# Side-chain swaps in a nanobody against a T20D4.11-like protein

The target is a T20D4.11-like domain-containing protein from Caenorhabditis.

Target sequence: MRILLKFVFIATLSVTFAEKDCSIADSFQAISCRLRASEFAGTFDKLDETDSEKMSEFRKSCKSIDNCMDEIGHCIQDEQATKGLNAIKSFCSIMNFLSTEMTDCDEQWNQEESECYASWNPFQNDKDLREGNDVEGVCGKFFGRNDCLKQEIVDTCGSRDWEKFKNYFLELNDAVKQCDFYGTI

Starting nanobody, numbered sequentially rather than by an antibody scheme: QVQLVESGGGLVQAGGSLRLSCAASGFTLSTYAVHWYRQAPGKEREWVAAIMTKEDKTHYADSVKGRFTISRDNAKNTVYLQMNSLKPEDTAVYYCNVRNPRYPFGILSYWGQGTQVTVSS

Computed backbone of the complex, before any changes:
């Protein structure tokens, strides 16, 4: 996904130190968080979900960034770096959710037979998004044409699984600033 | 290194046919869902067709049903889009997109560079 790679690149840019409630030691840990974003980029480029070793490396990289952001993420003053690290964290959270909490629904939801699922692509080409093209069309179909993905998940797995699914994807959307729903969904 | 290369585009008269190819290198295509998208100038990128991982189940956008056929040749690590009864409205750059069916969100996907299809009236 090129949008996430853009935010990974941004996250590795120059360091700025926070002035509020953060020590010099915290500033060194903030630099470590940015270096872990570079490690993440390597595991993401090699990601192959059919290879258990590559998936394990990816999960370790996700956990490394998640732990670092939890401890000192508030000390990173650079807005672009913070946005990049938050996008990585949101992406890792979705990947963890899909591989853990969503598996029972995934087994019942016949995605292979779903035209809605097949046509669903909420995070499309980042070139188009950077240039402002087609943002309204992508955002109008964020959960499929006429919210068809909602209907399928609710019908198959129930409203609780839909709400979790929705919230995780909206978190990534907010982190990458793709769609502005003005609280309407 | 993962690569997707589309080919087979060109200029064709309305009513004609073209076959697009999406060749993969650096990974095995047979375990992934493969999609075709198209984008005309000034328009949103539009999903066209998909071939899934189980039993090569296929899906088509309403605008192309009955005219386009997606197929897979695992021996050549290639997916095809046979486009028949072409219309001027089919004029676009056509993109191949590979998604992991386990993570179907465009989050883990690869895009080709695209191939131009121009249908003259």
């Amino acid at each position: 996904m090129r949008i996430l790679l853009k935010f990974v690149f941004i996250a590795t840019l120059s360091v700025t130190f926070a002035e509020k409630d953060c020590s010099i030691a915290d500033s060194f840990q903030a630099i470590s968080c940015r270096l872990r974003a570079s490690e993440f980029a390597g595991t993401f480029d090699k990601l192959d979900e059919t290879d258990s070793e590559k998936m394990s490396e990816f999960r370790k990289s996700c956990k490394s960034i998640d732990n670092c952001m939890d401890e000192i993420g508030h000390c990173i003053q650079d807005e672009q770096a913070t946005k990049g690290l938050n996008a990585i964290k949101s992406f890792c959270s979705i990947m963890n959710f899909l591989s853990t909490e969503m598996t029972d629904c995934d087994e019942q939801w016949n995605q292979e037979e779903s035209e809605c699922y097949a046509s669903w692509n909420p995070f499309q080409n980042d070139k188009d998004l950077r240039e402002g093209n087609d943002v309204e069309g992508v955002c109008g179909k964020f959960f499929g044409r006429n919210d068809c993905l909602k209907q399928e998940i609710v019908d198959t797995c129930g409203s609780r699984d839909w709400e979790k699914f929705k919230n995780y994807f909206l978190e990534l959307n907010d982190a990458v600033k793709q769609c502005d729903f003005y609280g309407t969904i | 290194q993962v690569q997707l290369v589309e080919s087979g585009g060109g200029l064709v008269q309305a009513g004609g046919s073209l076959r697009l190819s999406c060749a993969a290198s650096g990974f095995t295509l047979s375990t992934y869902a493969v999609h075709w998208y198209r984008q005309a100038p000034g328009k949103e990128r539009e999903w066209v067709a998909a071939i899934m991982t189980k039993e090569d189940k296929t899906h088509y956008a309403d605008s192309v049903k009955g005219r386009f056929t997606i197929s897979r040749d695992n021996a050549k690590n290639t997916v095809y889009l046979q486009m028949n009864s072409l219309k001027p409205e089919d004029t676009a750059v056509y993109y191949c997109n590979v998604r992991n069916p386990r993570y179907p969100f465009g989050i883990l996907s690869y895009w080709g560079q695209g191939t131009q299809v121009t249908v003259s009236s």

All structures and outcomes here are computed predictions, untested by experiment.

## Trial 1: tyrosine in place of Arg99, arginine in place of Ile107

This pair of swaps in the binder's CDR3 is predicted to be severely damaging. Originally, Arg99 hydrogen-bonds to the target backbone at Ala118 and Trp120, while Ile107 rests against the target's Met1, Phe91 and Phe169. The variant has no reliable placement. Losing those bonds or pushing a charge into a greasy patch could each be responsible. The starting design remains the baseline.

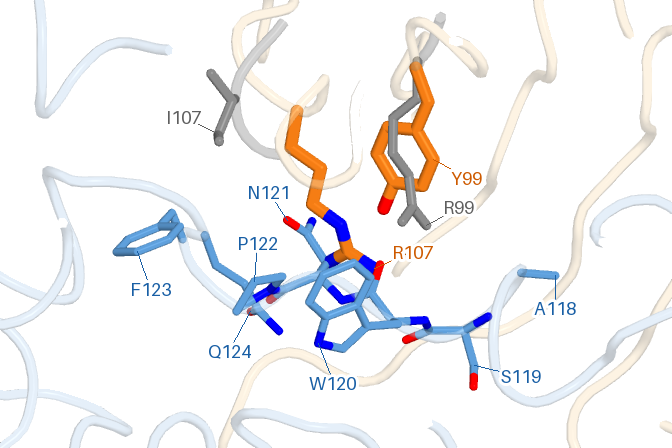
Tyr99 and Arg107 overlaid on the earlier pose near target residues Ala118 to Gln124, with old side chains gray, new ones orange and the target blue. In every panel, a dashed line is a polar contact in that particular model; the text goes by what most predictions agree on, which may be fewer bonds.

## Trial 2: tryptophan in place of His59, leucine in place of Arg99

Together these swaps are computed to be highly unfavorable. In CDR2, Trp59 reproduces the histidine's contacts with the target's Glu112 to Glu115 and Ala118. Leu99, however, cannot make arginine's hydrogen bonds and only grazes the target's Trp120, and the binder's Trp47 loses Glu115. I suspect position 99, though the pair cannot settle it.

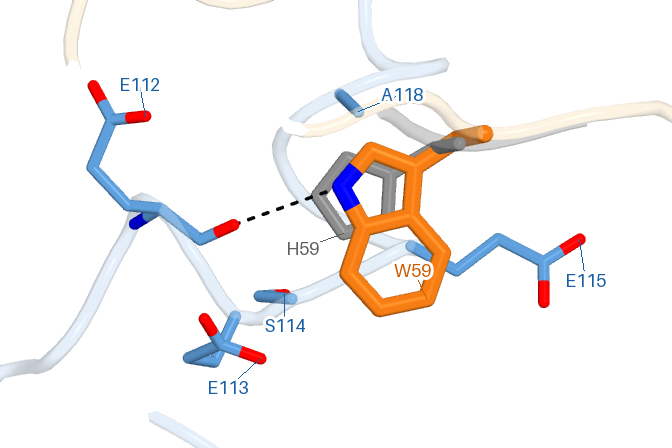
Tryptophan in place of His59, beside the target's Glu112 to Glu115 and Ala118.

## Trial 3: histidine in place of Phe105, phenylalanine in place of Leu108

The prediction for this CDR3 pair is favorable, and it becomes the baseline. Phe108 keeps leucine's contacts with the target's Phe91 and Met95, and trades Leu47 for Met1 and Phe44, plausibly filling that hydrophobic surface better. His105 gives up phenylalanine's packing on Leu98, Trp120, Phe165 and Phe169, merely brushing Tyr117 and Trp120. Neither swap can take the credit from this trial alone.

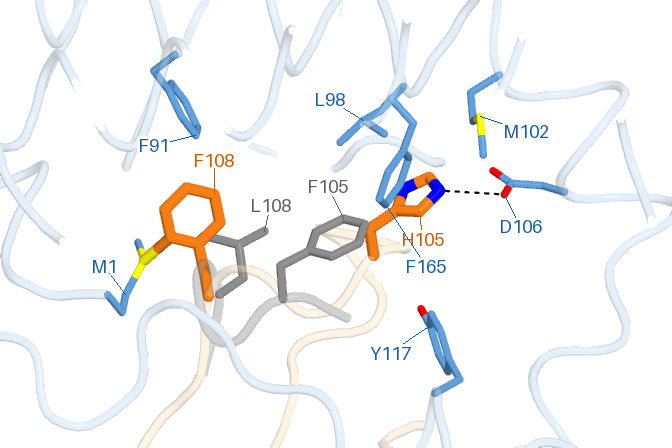
His105 and Phe108 near the target's Met1, Phe91, Leu98 and Tyr117, with the old binder overlaid on the new pose.

## Trial 4: arginine in place of Gly106

This swap is predicted to be damaging, so the baseline stands. The CDR3 glycine lightly touches the target's Asn121, whereas arginine finds no lasting partner. The contacts explain little; perhaps the loop needs glycine's small size or backbone freedom.

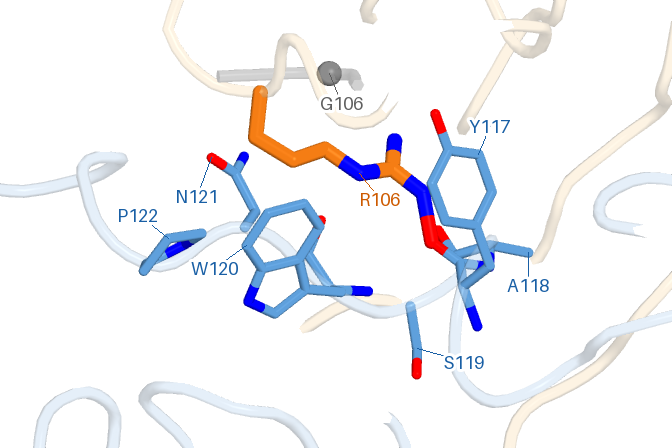
Arginine in place of Gly106, near the target's Tyr117 to Pro122.

## Trial 5: tryptophan in place of Tyr110

The larger ring is predicted to be tolerated, with no real gain, and is not kept. The binder's Tyr110 has no persistent target contact, and tryptophan only skims the target's Leu47. His105 picks up the target's Phe165, but position 110 itself seems peripheral.

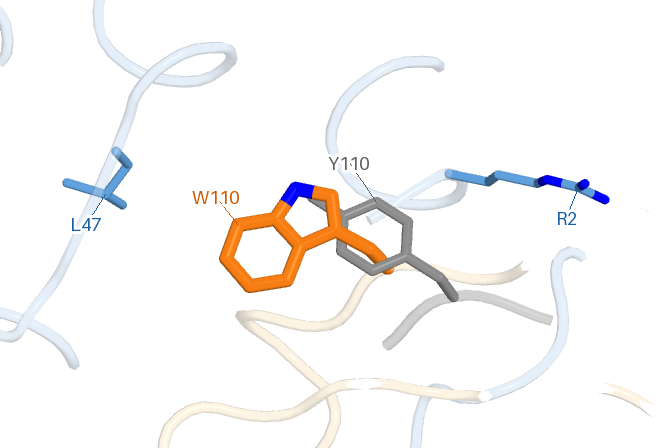
Tryptophan in place of Tyr110, with the target's Arg2 and Leu47.

## Trial 6: phenylalanine in place of His35, lysine in place of Thr53

These swaps are computed to be about neutral, and the baseline is unchanged. In CDR1, Phe35 still lies against the target's Ala118 but loses the hydrogen bond to its backbone. In CDR2, Lys53 keeps the main-chain bond to the target's Glu112 but not threonine's side-chain bond. The binder's Trp47 gains a bond to the Ala118 backbone, which may compensate.

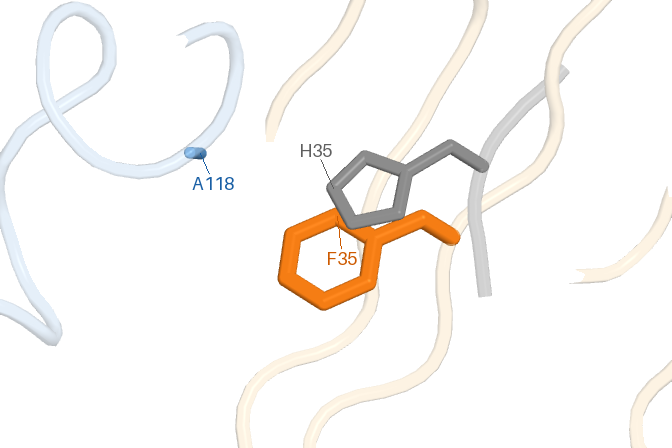
Phenylalanine in place of His35, against the target's Ala118.

## Trial 7: phenylalanine in place of Lys54 and of His105

This combination is computed to be unfavorable and is dropped. In CDR2, Phe54 preserves lysine's backbone bond and packing with the target's Glu112, though it removes a positive charge beside that acid. Phe105 touches much more than histidine did, including the target's Leu98, Met102, Trp109, Trp120 and Phe165. The richer contacts do not account for the outcome.

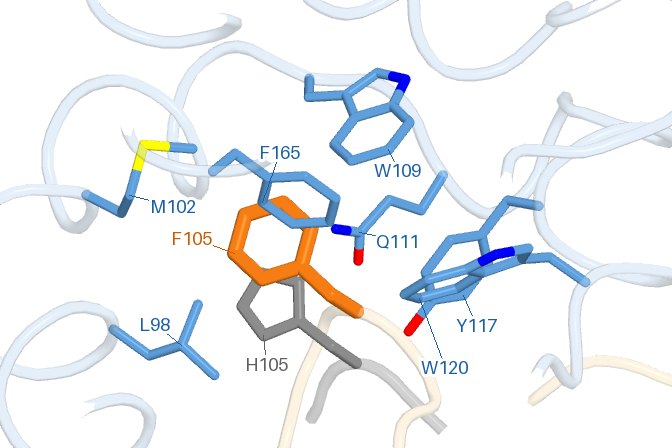
Phenylalanine in place of His105, among the target's Leu98, Met102, Trp109, Trp120 and Phe165.

## Trial 8: serine in place of His59

On its own, this swap is predicted to be severely damaging. The binder's His59 lies along the target's Glu113, Ser114, Glu115 and Ala118 and hydrogen-bonds to the Glu112 backbone. With serine, no dependable binding pose emerges. It is probably too short to cover that stretch, and histidine stays.

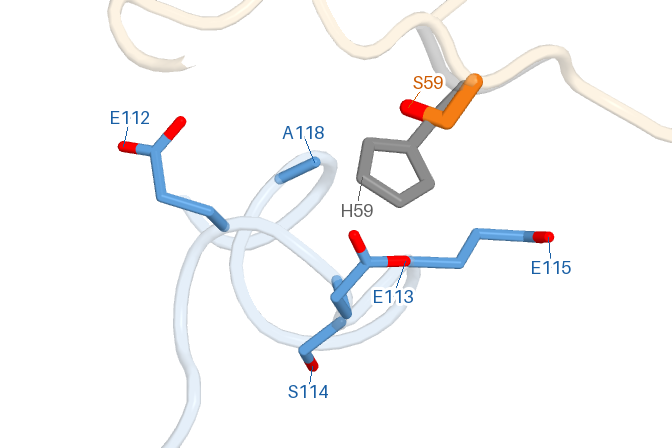
Serine in place of His59, overlaid on the earlier pose beside the target's Glu112 to Glu115 and Ala118.

## Trial 9: isoleucine in place of Met52, valine in place of Pro101

The computed result is strongly unfavorable, and both swaps are discarded. Met52 in CDR2 sits against the target's Glu112 and Ala118, while Pro101 in CDR3 has no stable contact. The variant cannot be placed with confidence. A branched side chain may fit poorly at 52, or the loop may need proline's rigidity.

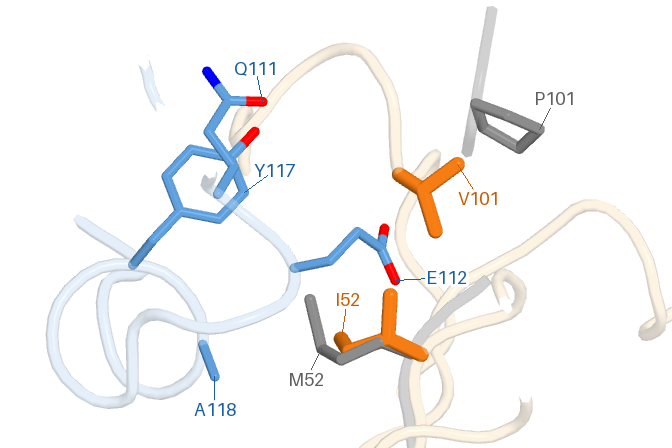
Ile52 and Val101 overlaid on the earlier pose near the target's Glu112, Tyr117 and Ala118.

## Trial 10: leucine in place of Ile107

This conservative swap is predicted to be advantageous and is carried forward as the baseline. Isoleucine packs only against the target's Phe91. Leucine instead reaches Phe123 and Phe169 and forms a main-chain hydrogen bond with Met1. Elsewhere, the binder's Met52 gains Tyr117, Arg102 bonds to the Asp45 backbone, and Pro104 meets Thr50. Moving the branch point outward seems to let CDR3 seat better.

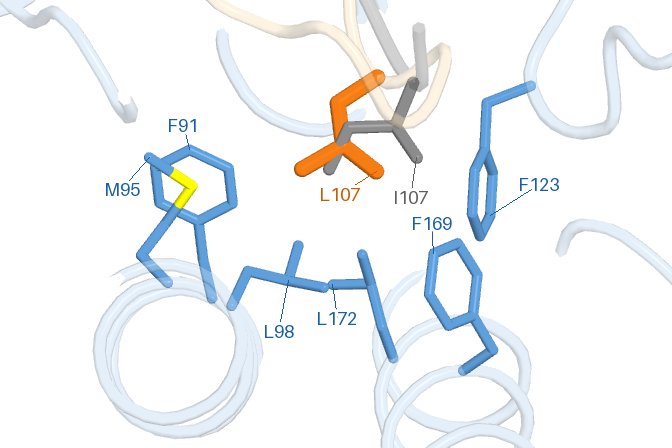
Leucine in place of Ile107, among the target's Phe91, Phe123 and Phe169.

## Trial 11: tryptophan in place of Ala50, isoleucine in place of Gly106

Prediction makes this pair severely damaging, and the baseline holds. Ala50 in CDR2 just reaches the target's Ala118, and Gly106 skirts its Asn121 to Phe123. The bulkier variant has no credible pose. Crowding at either site is plausible: light contact need not mean spare room.

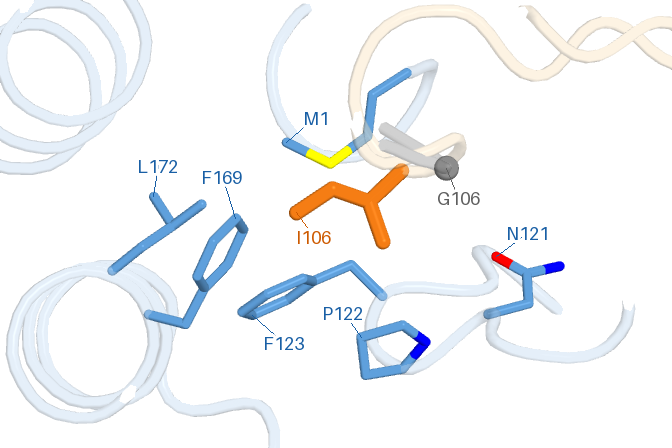
Isoleucine in place of Gly106, near the target's Met1, Asn121 to Phe123 and Phe169.

## Trial 12: arginine in place of Tyr103, phenylalanine in place of His105

These CDR3 swaps are computed to be unfavorable and are not retained. Tyr103 lies on the target's Leu47 and Met95, whereas arginine touches Glu49 without a salt bridge. In the present baseline, His105 hydrogen-bonds to the target's Glu49 and Asp106; phenylalanine cannot, and moves to Pro122 and Phe169. The binder's Arg102 also loses Asp45 and Asp48. Either swap could be unsettling the loop.

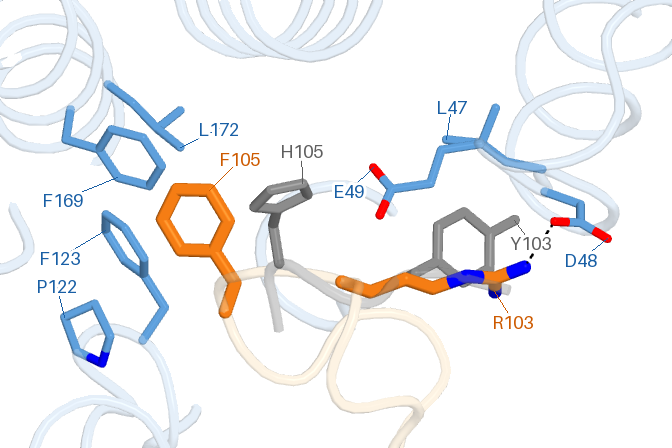
Arg103 and Phe105 near the target's Leu47, Glu49, Pro122 and Phe169, with the old binder overlaid on the new pose.

## Trial 13: serine in place of Lys54, phenylalanine in place of His105

The pair is predicted to be damaging, leaving the baseline as it is. Ser54 keeps lysine's contacts with the target's Glu112. Phe105 exchanges histidine's hydrogen bonds for packing on the target's Ile94, Leu98 and Phe169. The binder shifts, and its Arg102 again lets go of Asp45 and Asp48. That suggests position 105, although the lost lysine charge may contribute.

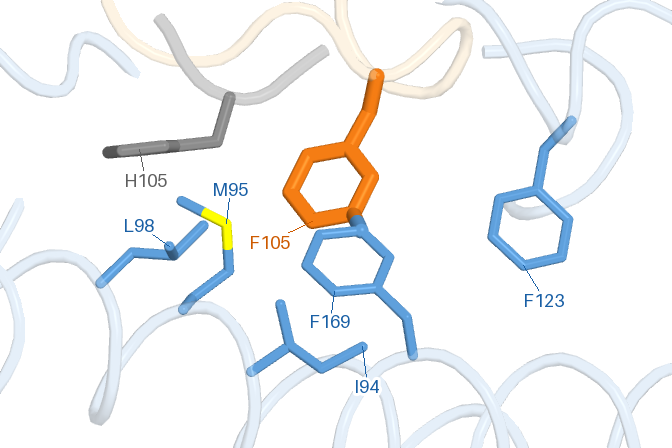
Phenylalanine in place of His105 near the target's Ile94, Leu98 and Phe169, with the old binder overlaid on the new pose.

## Trial 14: leucine in place of Arg99

By itself, this swap is computed to be highly unfavorable and is rejected. Leucine touches the target's Asn121 but cannot bond to the backbone at Ala118 and Trp120. The pose moves, and the binder's Arg102 loses Asp45, Asp48 and Glu49. Arginine's guanidinium group appears to anchor CDR3, and its loss could be enough to explain trial 2.

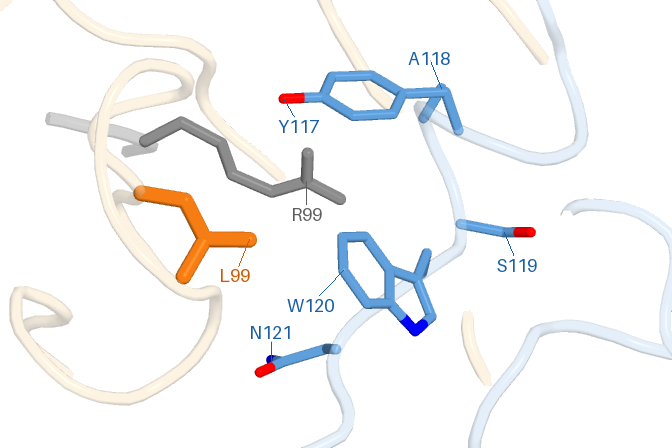
Leucine in place of Arg99, beside the target's Tyr117 to Asn121.

## Trial 15: isoleucine in place of His59, methionine in place of Arg99

A large penalty is predicted for this damaging pair, so neither swap is kept. Ile59 retains only the target's Glu113 and Glu115, without the Glu112 backbone bond. Met99, like leucine, settles on Asn121. The binder shifts, breaking its Lys65 salt bridge to Glu115. Hydrophobic bulk seems a poor substitute for these hydrogen-bond donors.

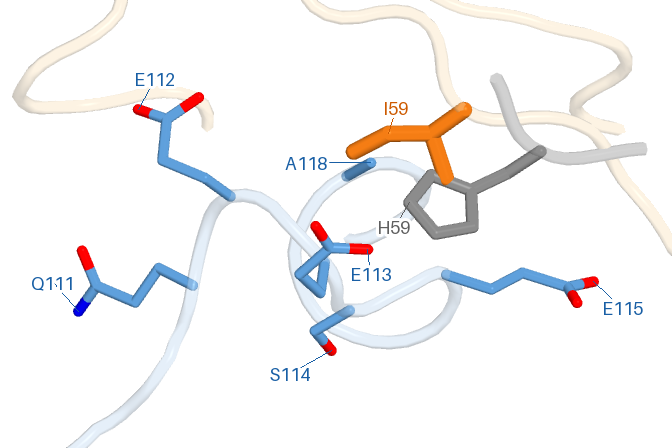
Isoleucine in place of His59, beside the target's Gln111 to Glu115 and Ala118.

## Trial 16: phenylalanine in place of His105

Taken alone, this reversion is computed to be unfavorable. Phenylalanine packs against the target's Leu98, Met102 and Asp106 but forfeits the hydrogen bonds to Glu49 and Asp106. The binder's Pro104 also loses Thr50 and its backbone bond to Tyr117. Histidine stays, probably because a polar ring suits a site bordered by acids.

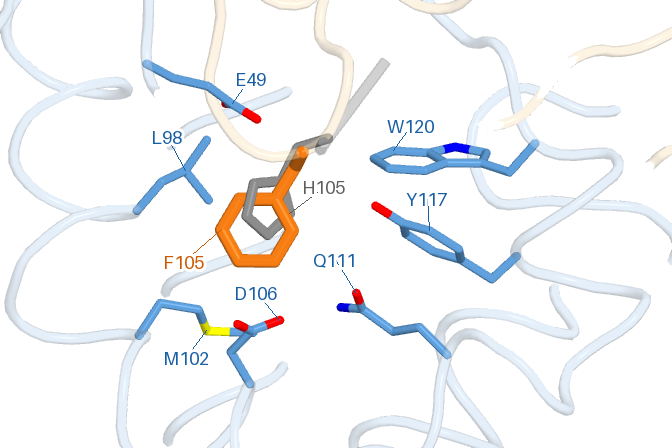
Phenylalanine in place of His105, among the target's Glu49, Leu98, Met102, Asp106 and Trp120.

## What the target wants from a binder

The best design comes from trial 10, carrying His105, Leu107 and Phe108. It is predicted to improve on the start, with a confidently modelled interface.

Final sequence: QVQLVESGGGLVQAGGSLRLSCAASGFTLSTYAVHWYRQAPGKEREWVAAIMTKEDKTHYADSVKGRFTISRDNAKNTVYLQMNSLKPEDTAVYYCNVRNPRYPHGLFSYWGQGTQVTVSS

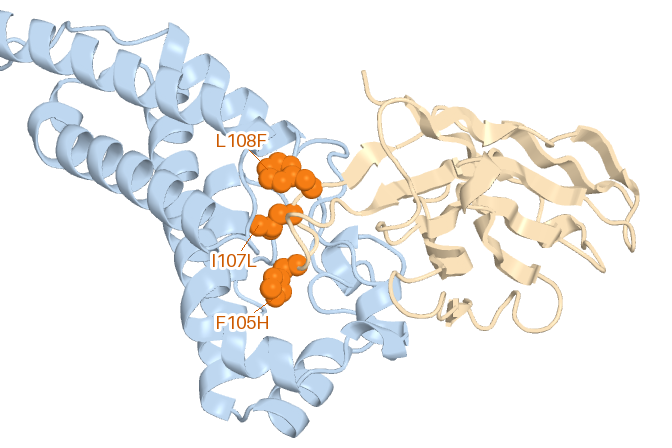
The whole final complex, with the target pale blue, the binder pale orange and the changed side chains as orange spheres.

The predictions favor hydrogen-bond donors along the target's exposed backbone: Arg99 for Ala118 and Trp120, and His59 for Glu112. The binder's Lys57 and Lys65 complement the target's Glu113 and Glu115, though neither was varied.

In CDR3, they favor histidine at 105, between the target's Glu49 and Asp106, and leucine at 107, against Phe123 and Phe169. Phe108 suits the hydrophobic patch of Met1, Phe44 and Phe91, but was never tested separately.

They argue against nonpolar replacements at binder position 99, serine at 59, bulk at 106, and phenylalanine at 105, however much surface it touches. Changes at 50, 52, 54, 101 and 103 fared poorly only in pairs, so their individual costs are uncertain. Those at 35, 53 and 110 are predicted to be tolerated but bring no gain.